# Reshaping a minibinder for a bacterial HD domain protein

The starting design is a 66-residue minibinder that lays its first two helices against a mostly helical surface of a bacterial HD domain-containing protein.

Target sequence: MKDFLVKTIPEFLLVKDEALREKCLNTWELAIKEGGWCERSILKLPFVLTELKDCPVLLVEHVRNVTQTASMIAKFFNQAYQTTEKVDEDVVIAGALLHDVGKLLEYESKDGEYAYSQRGQYVRHPAAGGILASKNGLPEMVVHIILTHSFEGDKSYQTPESYIVKTADWLNFNYLAFTYPNQMKH

Starting binder sequence: QTEMMKYHEIFFENLFLVLKYVPKEEYAEALYLGLKLFDDFLNGKKSFDEILEILREKFPGIPYSV

Predicted starting complex, target first:
């Protein structure tokens, strides 16, 4: 499973701390097990169910793209600005890798169609993902990113790391919303 | 919203209030306890009223939401 995850999401290798990388992989494995997914089925999960009409982007592609975006922003800020504290790149990358992992519990597949699971009708993926990550011993700052990356976090405090991941996620989402011509809710 | 979605909304609104007002030293404790409590509720180990009461007892003086 872990070799498959690294092949599918090479951005796991961007996490420099090996113990942190292992915890990120463990969290994806727990989500796959609890969601009843397998190697073949996780490759087909959609990024969104209802928010972007006819969007062909897969969940794995979205996770990869947000992780690359957030990593580039963190590296740029650490290079471009002379601040007393640097953005923790490993926290940003781990948070981005895990930010949507709760969708493996939020979604279900029946007969090749995707819908919200019974649990997903009342537990959104930031909370589900935060619980999964906390069970695998992720640092509180990574768990914070997961909990606050979507609209639930609009009233929460932000760290530089959480704000970068939240912004990268919304940047990717809005880019798709602007570029797919059938988006009626934009 | 479903009745069960109200539990999610109420609990996490209150957890975010706790995280806003606790000292930095208590942030990790509050975060991990809050997530464990909600997981216990989802698994039927604790009632919703029970997890809110535990949170209120552990972190007093927070302007909890109803």
């Amino acid at each position: 499973m872990k070799d498959f995850l690294v092949k599918t999401i090479p951005e796991f290798l961007l996490v420099k701390d090996e113990a942190l990388r292992e915890k990120c992989l463990n969290t994806w494995e727990l989500a796959i097990k609890e969601g009843g997914w397998c190697e073949r089925s996780i490759l087909k999960l959609p990024f969104v169910l209802t928010e972007l009409k006819d969007c062909p982007v897969l969940l794995v592609e979205h996770v990869r793209n947000v992780t690359q975006t957030a990593s580039m922003i963190a590296k740029f800020f650490n290079q471009a600005y002379q601040t007393t504290e640097k953005v923790d790149e490993d926290v940003v990358i781990a948070g981005a890798l895990l930010h949507d992992v709760g969708k493996l519990l939020e979604y279900e597949s029946k007969d090749g169609e995707y819908a919200y699971s019974q649990r997903g009708q009342y537990v959104r993926h930031p909370a589900a993902g935060g619980i999964l990550a906390s069970k695998n011993g992720l640092p509180e700052m990574v768990v914070h990113i997961i909990l606050t990356h979507s609209f639930e976090g609009d009233k929460s405090y932000q760290t530089p790391e959480s704000y970068i991941v939240k912004t990268a996620d919304w940047l990717n989402f809005n880019y798709l919303a602007f570029t797919y011509p059938n988006q009626m809710k934009h | 919203q479903t009745e069960m979605m109200k539990y999610h909304e109420i609990f996490f609104e209150n957890l975010f209030l706790v995280l806003k007002y606790v000292p930095k030293e208590e942030y990790a404790e509050a975060l991990y306890l809050g997530l464990k409590l909600f997981d216990d509720f989802l698994n039927g180990k604790k009632s919703f009223d029970e997890i809110l009461e535990i949170l209120r007892e552990k972190f007093p003086g927070i302007p909890y939401s109803v």

From the binder's first helix, Met4 and Met5 rest on the target's Tyr122, Phe12 meets Ala127, and Phe16 lies against Leu147 and Thr148. From the second, Leu35 covers the target's Gly130 and Ile131, and Asp39 forms a salt bridge with Lys135.

All structures and outcomes here are computed, not measured. Each mutant is compared with the parent, meaning the best design up to that point.

## Tyr27Arg

The binder's Tyr27, in the second helix, lies against the target's Glu140 and His144 and hydrogen bonds to the histidine. With arginine here, the mutant ranks better and becomes the parent.

Arg27 trades those contacts for the target's Tyr157, which the binder's Leu19 now also reaches, while binder His8 picks up target Ala127. Arginine can lie along an aromatic ring, and its charge may suit the nearby Glu140, although no salt bridge appears.

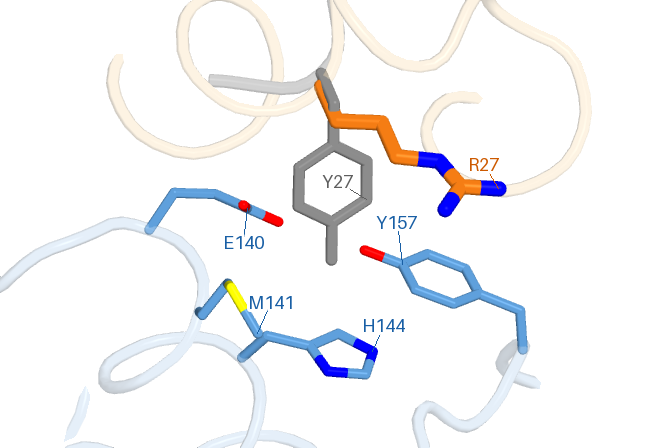
Tyr27Arg near the target's Glu140, His144 and Tyr157, with the old side chain in gray, the new one in orange and target residues in blue. Throughout, dashed lines are the polar contacts of just the one model drawn; a bond that most other predictions lack is treated as absent in the text.

## Arg27Lys

Lysine keeps the charge of Arg27 but lacks the flat guanidinium tip of the side chain that meets the target's Tyr157. The ranking is about the same, so arginine stays.

Lys27 touches the target's Glu140 instead. Since the two residues do equally well with different partners, a long, positively charged side chain may matter more than the particular contact.

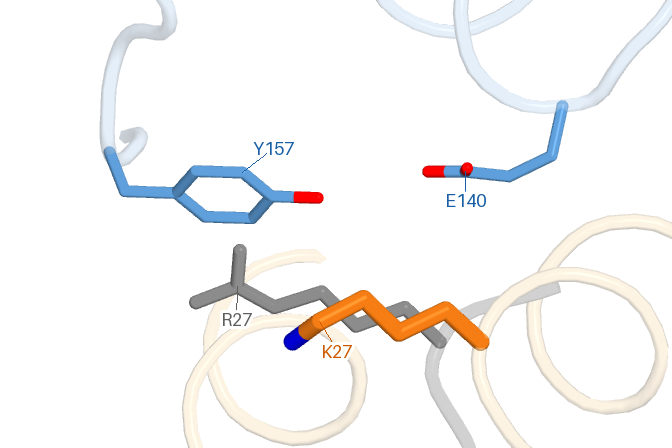
Arg27Lys with the target's Glu140 and Tyr157.

## Tyr32Leu

Further along the second helix, Tyr32 touches the target's Ser134 and Glu140 and hydrogen bonds to the backbone of Leu138 and Glu140. Substituting leucine makes the design rank worse.

Leu32 only grazes Ser134. It is shorter and has no hydroxyl, so the likely cost is the lost link to the target's backbone.

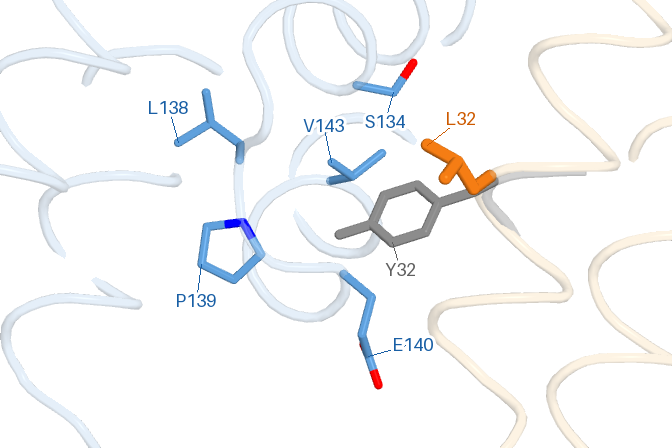
Tyr32Leu beside the target's Ser134, Leu138 and Glu140.

## Phe16Leu and Tyr32Arg

This mutant replaces Tyr32, with its backbone hydrogen bonds, and Phe16, which spreads across the target's Leu147, Thr148, Glu152, Lys155 and Ser156. Together the mutations rank worse than the parent.

Leu16 retains only Ser156, and Arg32 hardly reaches Ser134. The binder's Phe12 gains the target's Leu147, evidently without making up the difference. Both positions lose contacts, so the blame cannot be assigned to either one.

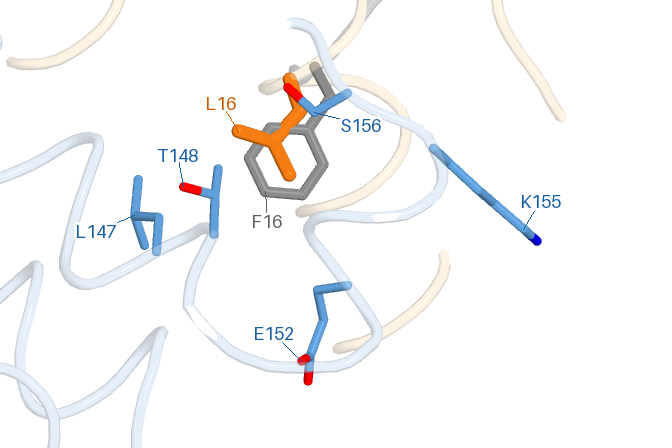
Phe16Leu among the target's Leu147, Thr148, Glu152, Lys155 and Ser156.

## Leu42Ile and Arg56Lys

Leu42, in the second helix, rests on the target's Val123, while Arg56, in the third, has no lasting contact with the target. The double mutant ranks better, and both mutations are carried forward.

Ile42 still meets Val123, and Lys56 stays out of the interface. Elsewhere the binder's Met5 gains the target's Arg124, and Tyr32 no longer leans on Glu140. These small shifts neither explain the gain nor reveal which mutation provides it.

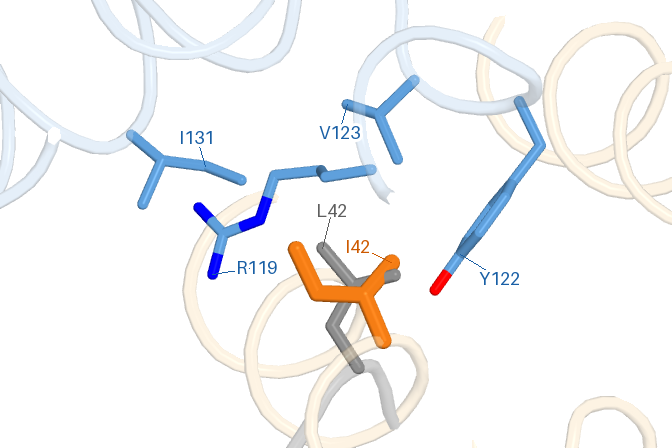
Leu42Ile near the target's Tyr122, Val123 and Ile131.

## Gln1Asn and His8Trp

Gln1, at the binder's tip, just brushes the target's Tyr122, and His8, in the first helix, touches Val123 and Ala127. Changing both gives a design that ranks far worse.

Asn1 makes no persistent contact. Trp8 keeps Ala127 and reaches Glu152, but both it and the binder's Ile42 lose Val123. The bulky indole may push this end of the binder out of place, though its effect is not separated from that of Gln1Asn.

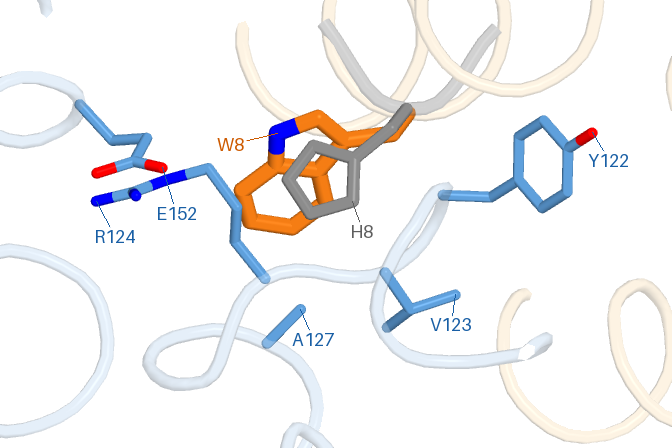
His8Trp with the target's Val123, Ala127 and Glu152.

## His8Asn

Here His8 alone changes, swapping the ring that meets the target's Val123 and Ala127 for a small amide. This mutant ranks better and takes over as parent.

Asn8 gives up those contacts and hydrogen bonds to the backbone of the target's Tyr122. The binder's Phe38 also settles against Ile131, while Met5 loses Arg124. An amide that pairs with exposed backbone seems to suit this spot more than a ring does.

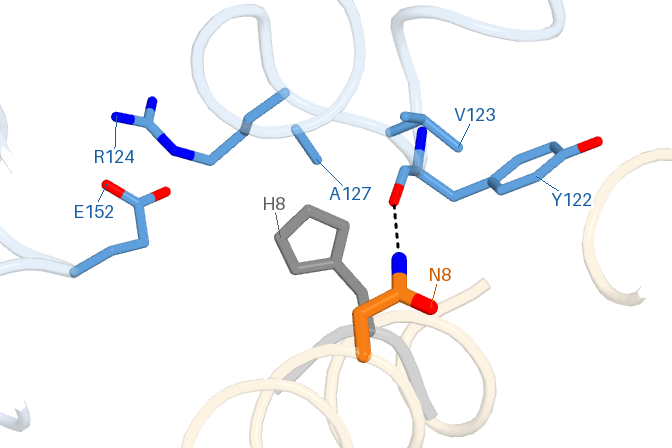
His8Asn beside the target's Tyr122, Val123 and Ala127.

## Phe38Leu

Phe38, in the second helix, now touches the target's Ile131. Trimming it to leucine leaves the design ranking worse.

Leu38 still reaches Ile131, and the binder's Glu13 even gains a salt bridge with the target's Lys155, so the contacts offer no clear explanation. The larger ring may fill the space better or help support the binder's own helices.

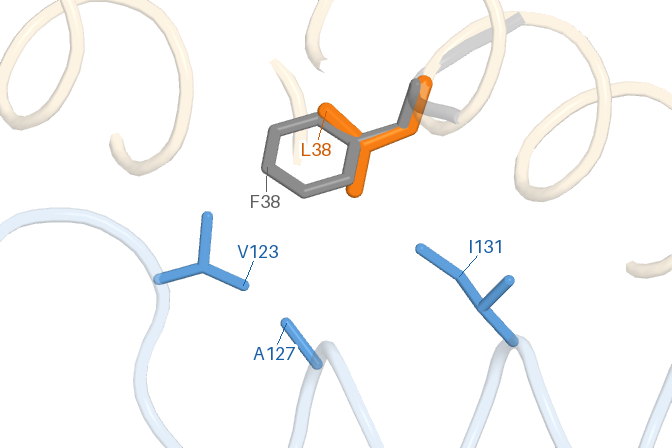
Phe38Leu near the target's Val123, Ala127 and Ile131.

## Leu31Ala and Leu35Glu

These leucines sit a turn apart in the second helix. Leu31 touches the target's Glu140 and Val143, and Leu35 covers Gly130, Ile131, Ser134 and Leu147. The mutant ranks far worse.

It has no reliably predicted position on the target, so new contacts cannot be read. Alanine removes hydrophobic surface, and glutamate would put a charge against a largely nonpolar patch. Either or both could be responsible.

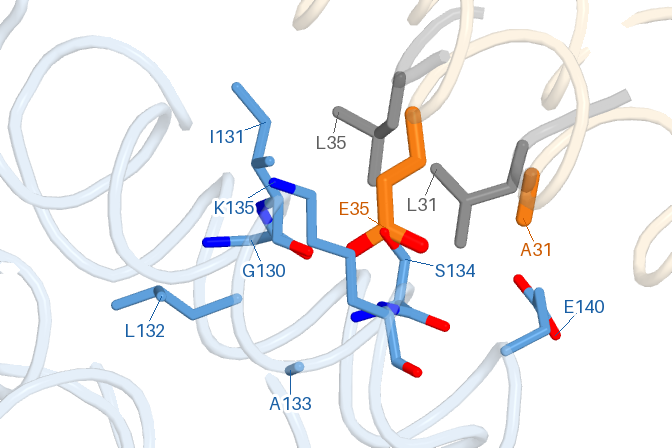
Leu35Glu and Leu31Ala, laid onto the parent's pose, with the target's Gly130, Ile131, Ser134 and Glu140.

## Asn8Gln and Ile51Leu

Asn8 hydrogen bonds to the backbone of the target's Tyr122, whereas Ile51, in the third helix, makes no consistent target contact. Mutating both leaves the ranking essentially unchanged, and neither mutation is kept.

Gln8 bonds to the backbone of both Tyr122 and Arg124, Leu51 remains off the interface, and the binder's Phe38 loses Ile131. The added bond and the lost contact may offset each other.

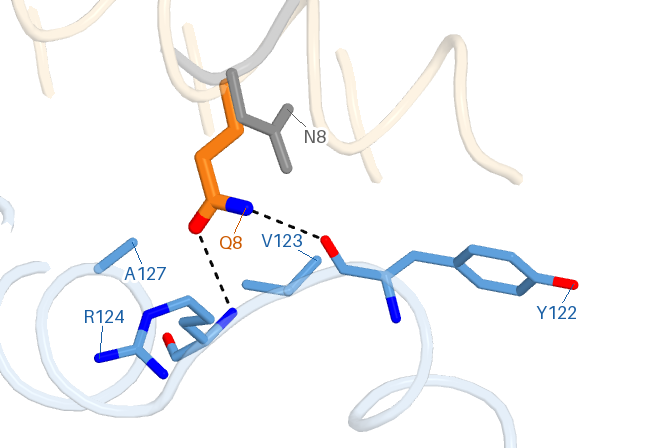
Asn8Gln, from the double mutant, with the target's Tyr122 and Arg124.

## Asn8Gln

This time the only change is to lengthen Asn8, the partner of the target's Tyr122 backbone, by one carbon. The mutant ranks level with the parent, which keeps its asparagine.

The bond to Arg124 appears again, as does the loss of contact between Phe38 and Ile131. Either amide apparently serves here, and Ile51Leu seems to have made little difference.

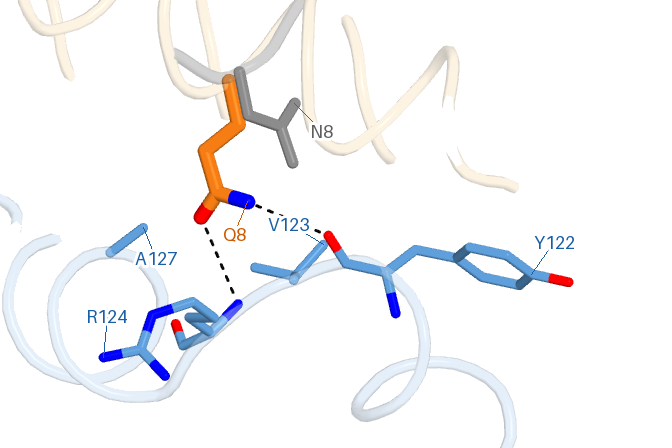
Asn8Gln alone, beside the target's Tyr122, Val123 and Arg124.

## Lys20Phe

Lys20, in the first helix, lies against the target's Tyr157. Phenylalanine in its place ranks about the same and is not adopted.

Phe20 touches the same tyrosine. Lysine's carbon chain and an aromatic ring probably offer comparable surface, and the charge does not appear essential.

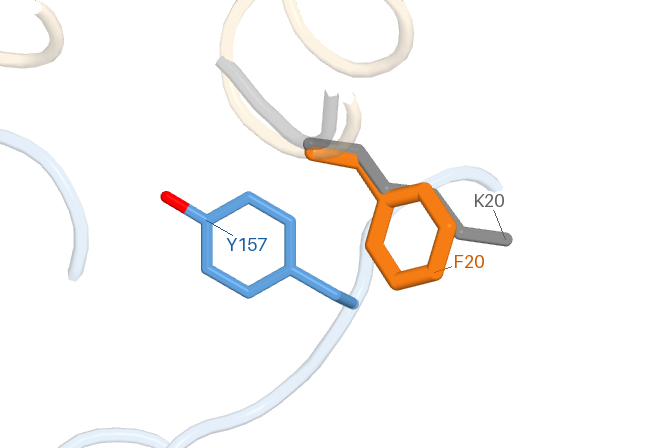
Lys20Phe next to the target's Tyr157.

## Phe16Gln

In the current parent, Phe16 spans the target's Leu147, Thr148, Lys155 and Ser156. With glutamine there, the design ranks far worse.

Gln16 touches only Ser156, to which it hydrogen bonds. The second helix also shifts its contacts: Ala28 and Tyr32 gain ones with the target's Glu140 and Leu31 with Leu147, while Arg27 loses Glu140 and Phe38 loses Ile131. A hydrogen bond seems a poor exchange for the ring's broad coverage, which leucine also failed to reproduce.

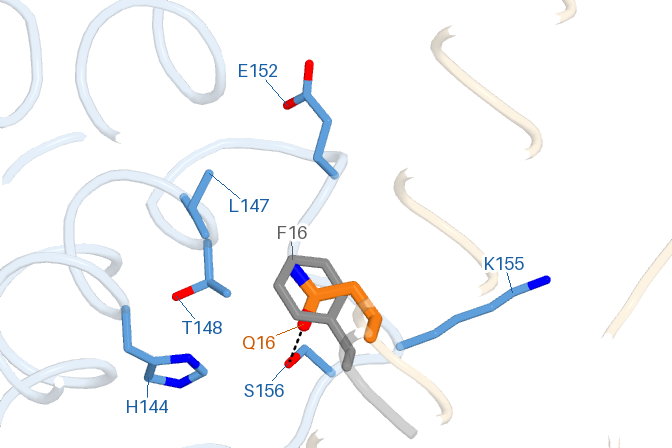
Phe16Gln among the target's Leu147, Thr148, Lys155 and Ser156.

## Leu31Phe

This mutation enlarges Leu31, which sits against the target's Glu140 and Val143. The result ranks far worse than the parent.

Phe31 keeps those partners and adds His144 and Leu147, and the binder's Glu9 and Glu13 form salt bridges with the target's Lys155. However, Arg27 loses Glu140 and Phe38 loses Ile131. The ring may be too large for the space, disturbing how the second helix sits despite the added contacts.

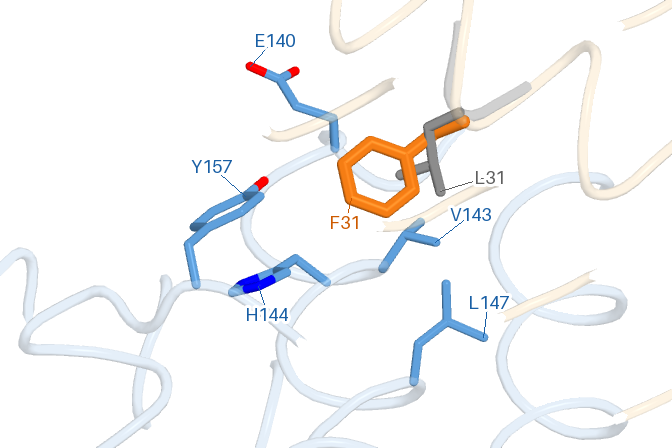
Leu31Phe with the target's Glu140, Val143, His144 and Leu147.

## Leu35Tyr

Leu35 fits against the target's Gly130, Ile131, Ser134 and Leu147. Putting tyrosine here ranks far worse.

The prediction no longer settles on a dependable placement for the binder. Gly130 has no side chain and lets leucine approach closely, so a longer ring with a polar tip plausibly cannot fit. The mutant carrying glutamate here also lacked a clear placement, though it changed Leu31 too.

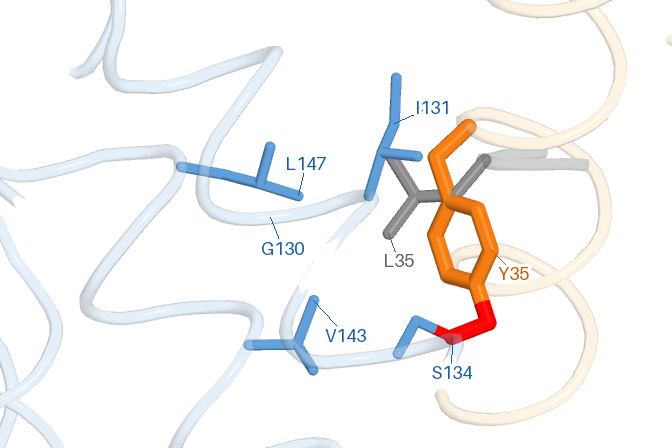
Leu35Tyr near the target's Gly130, Ile131, Ser134 and Leu147.

## The final design

The best design is the His8Asn mutant, which also carries Tyr27Arg, Leu42Ile and Arg56Lys. It ranks far better than the start, and its interface is predicted with confidence.

Final binder sequence: QTEMMKYNEIFFENLFLVLKYVPKEERAEALYLGLKLFDDFINGKKSFDEILEILKEKFPGIPYSV

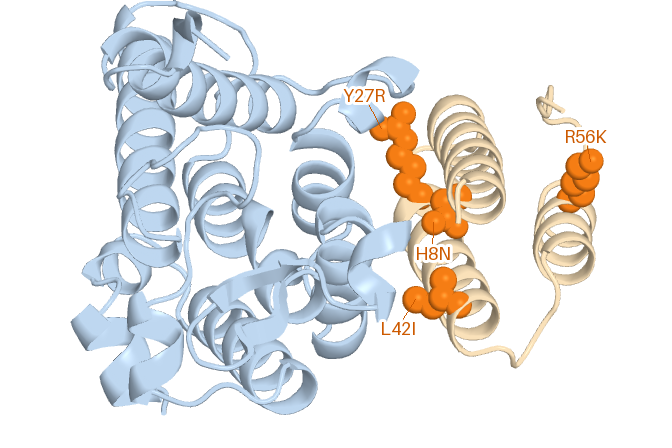
The final complex, with the target in pale blue, the binder in pale orange and side chains that differ from the start as orange spheres.

## What this target wants from a binder

The predictions favor a hydrophobic center with closely matched side chains. That means binder Leu35 over the target's Gly130 and Ile131, Leu31 against Val143, Phe16 across Leu147 and Thr148, and Phe38 beside Ile131.

Around that center they favor specific polar groups: tyrosine at binder position 32 to reach the backbone of the target's Leu138, asparagine or glutamine at 8 for the backbone of Tyr122, and arginine or lysine at 27 near Glu140 and Tyr157. Position 20 accepts lysine or phenylalanine. Ile42, on the target's Val123, is supported only in combination with Lys56, and the salt bridge from Asp39 to the target's Lys135 persists but is untested.

The predictions disfavor aromatic rings at 31 and 35, glutamine at 16, and leucine at 32 or 38. Tryptophan at 8 and glutamate at 35 are suspect, though each was tried only with another mutation. Extra hydrogen bonds or salt bridges do not rescue mutants that upset the central fit.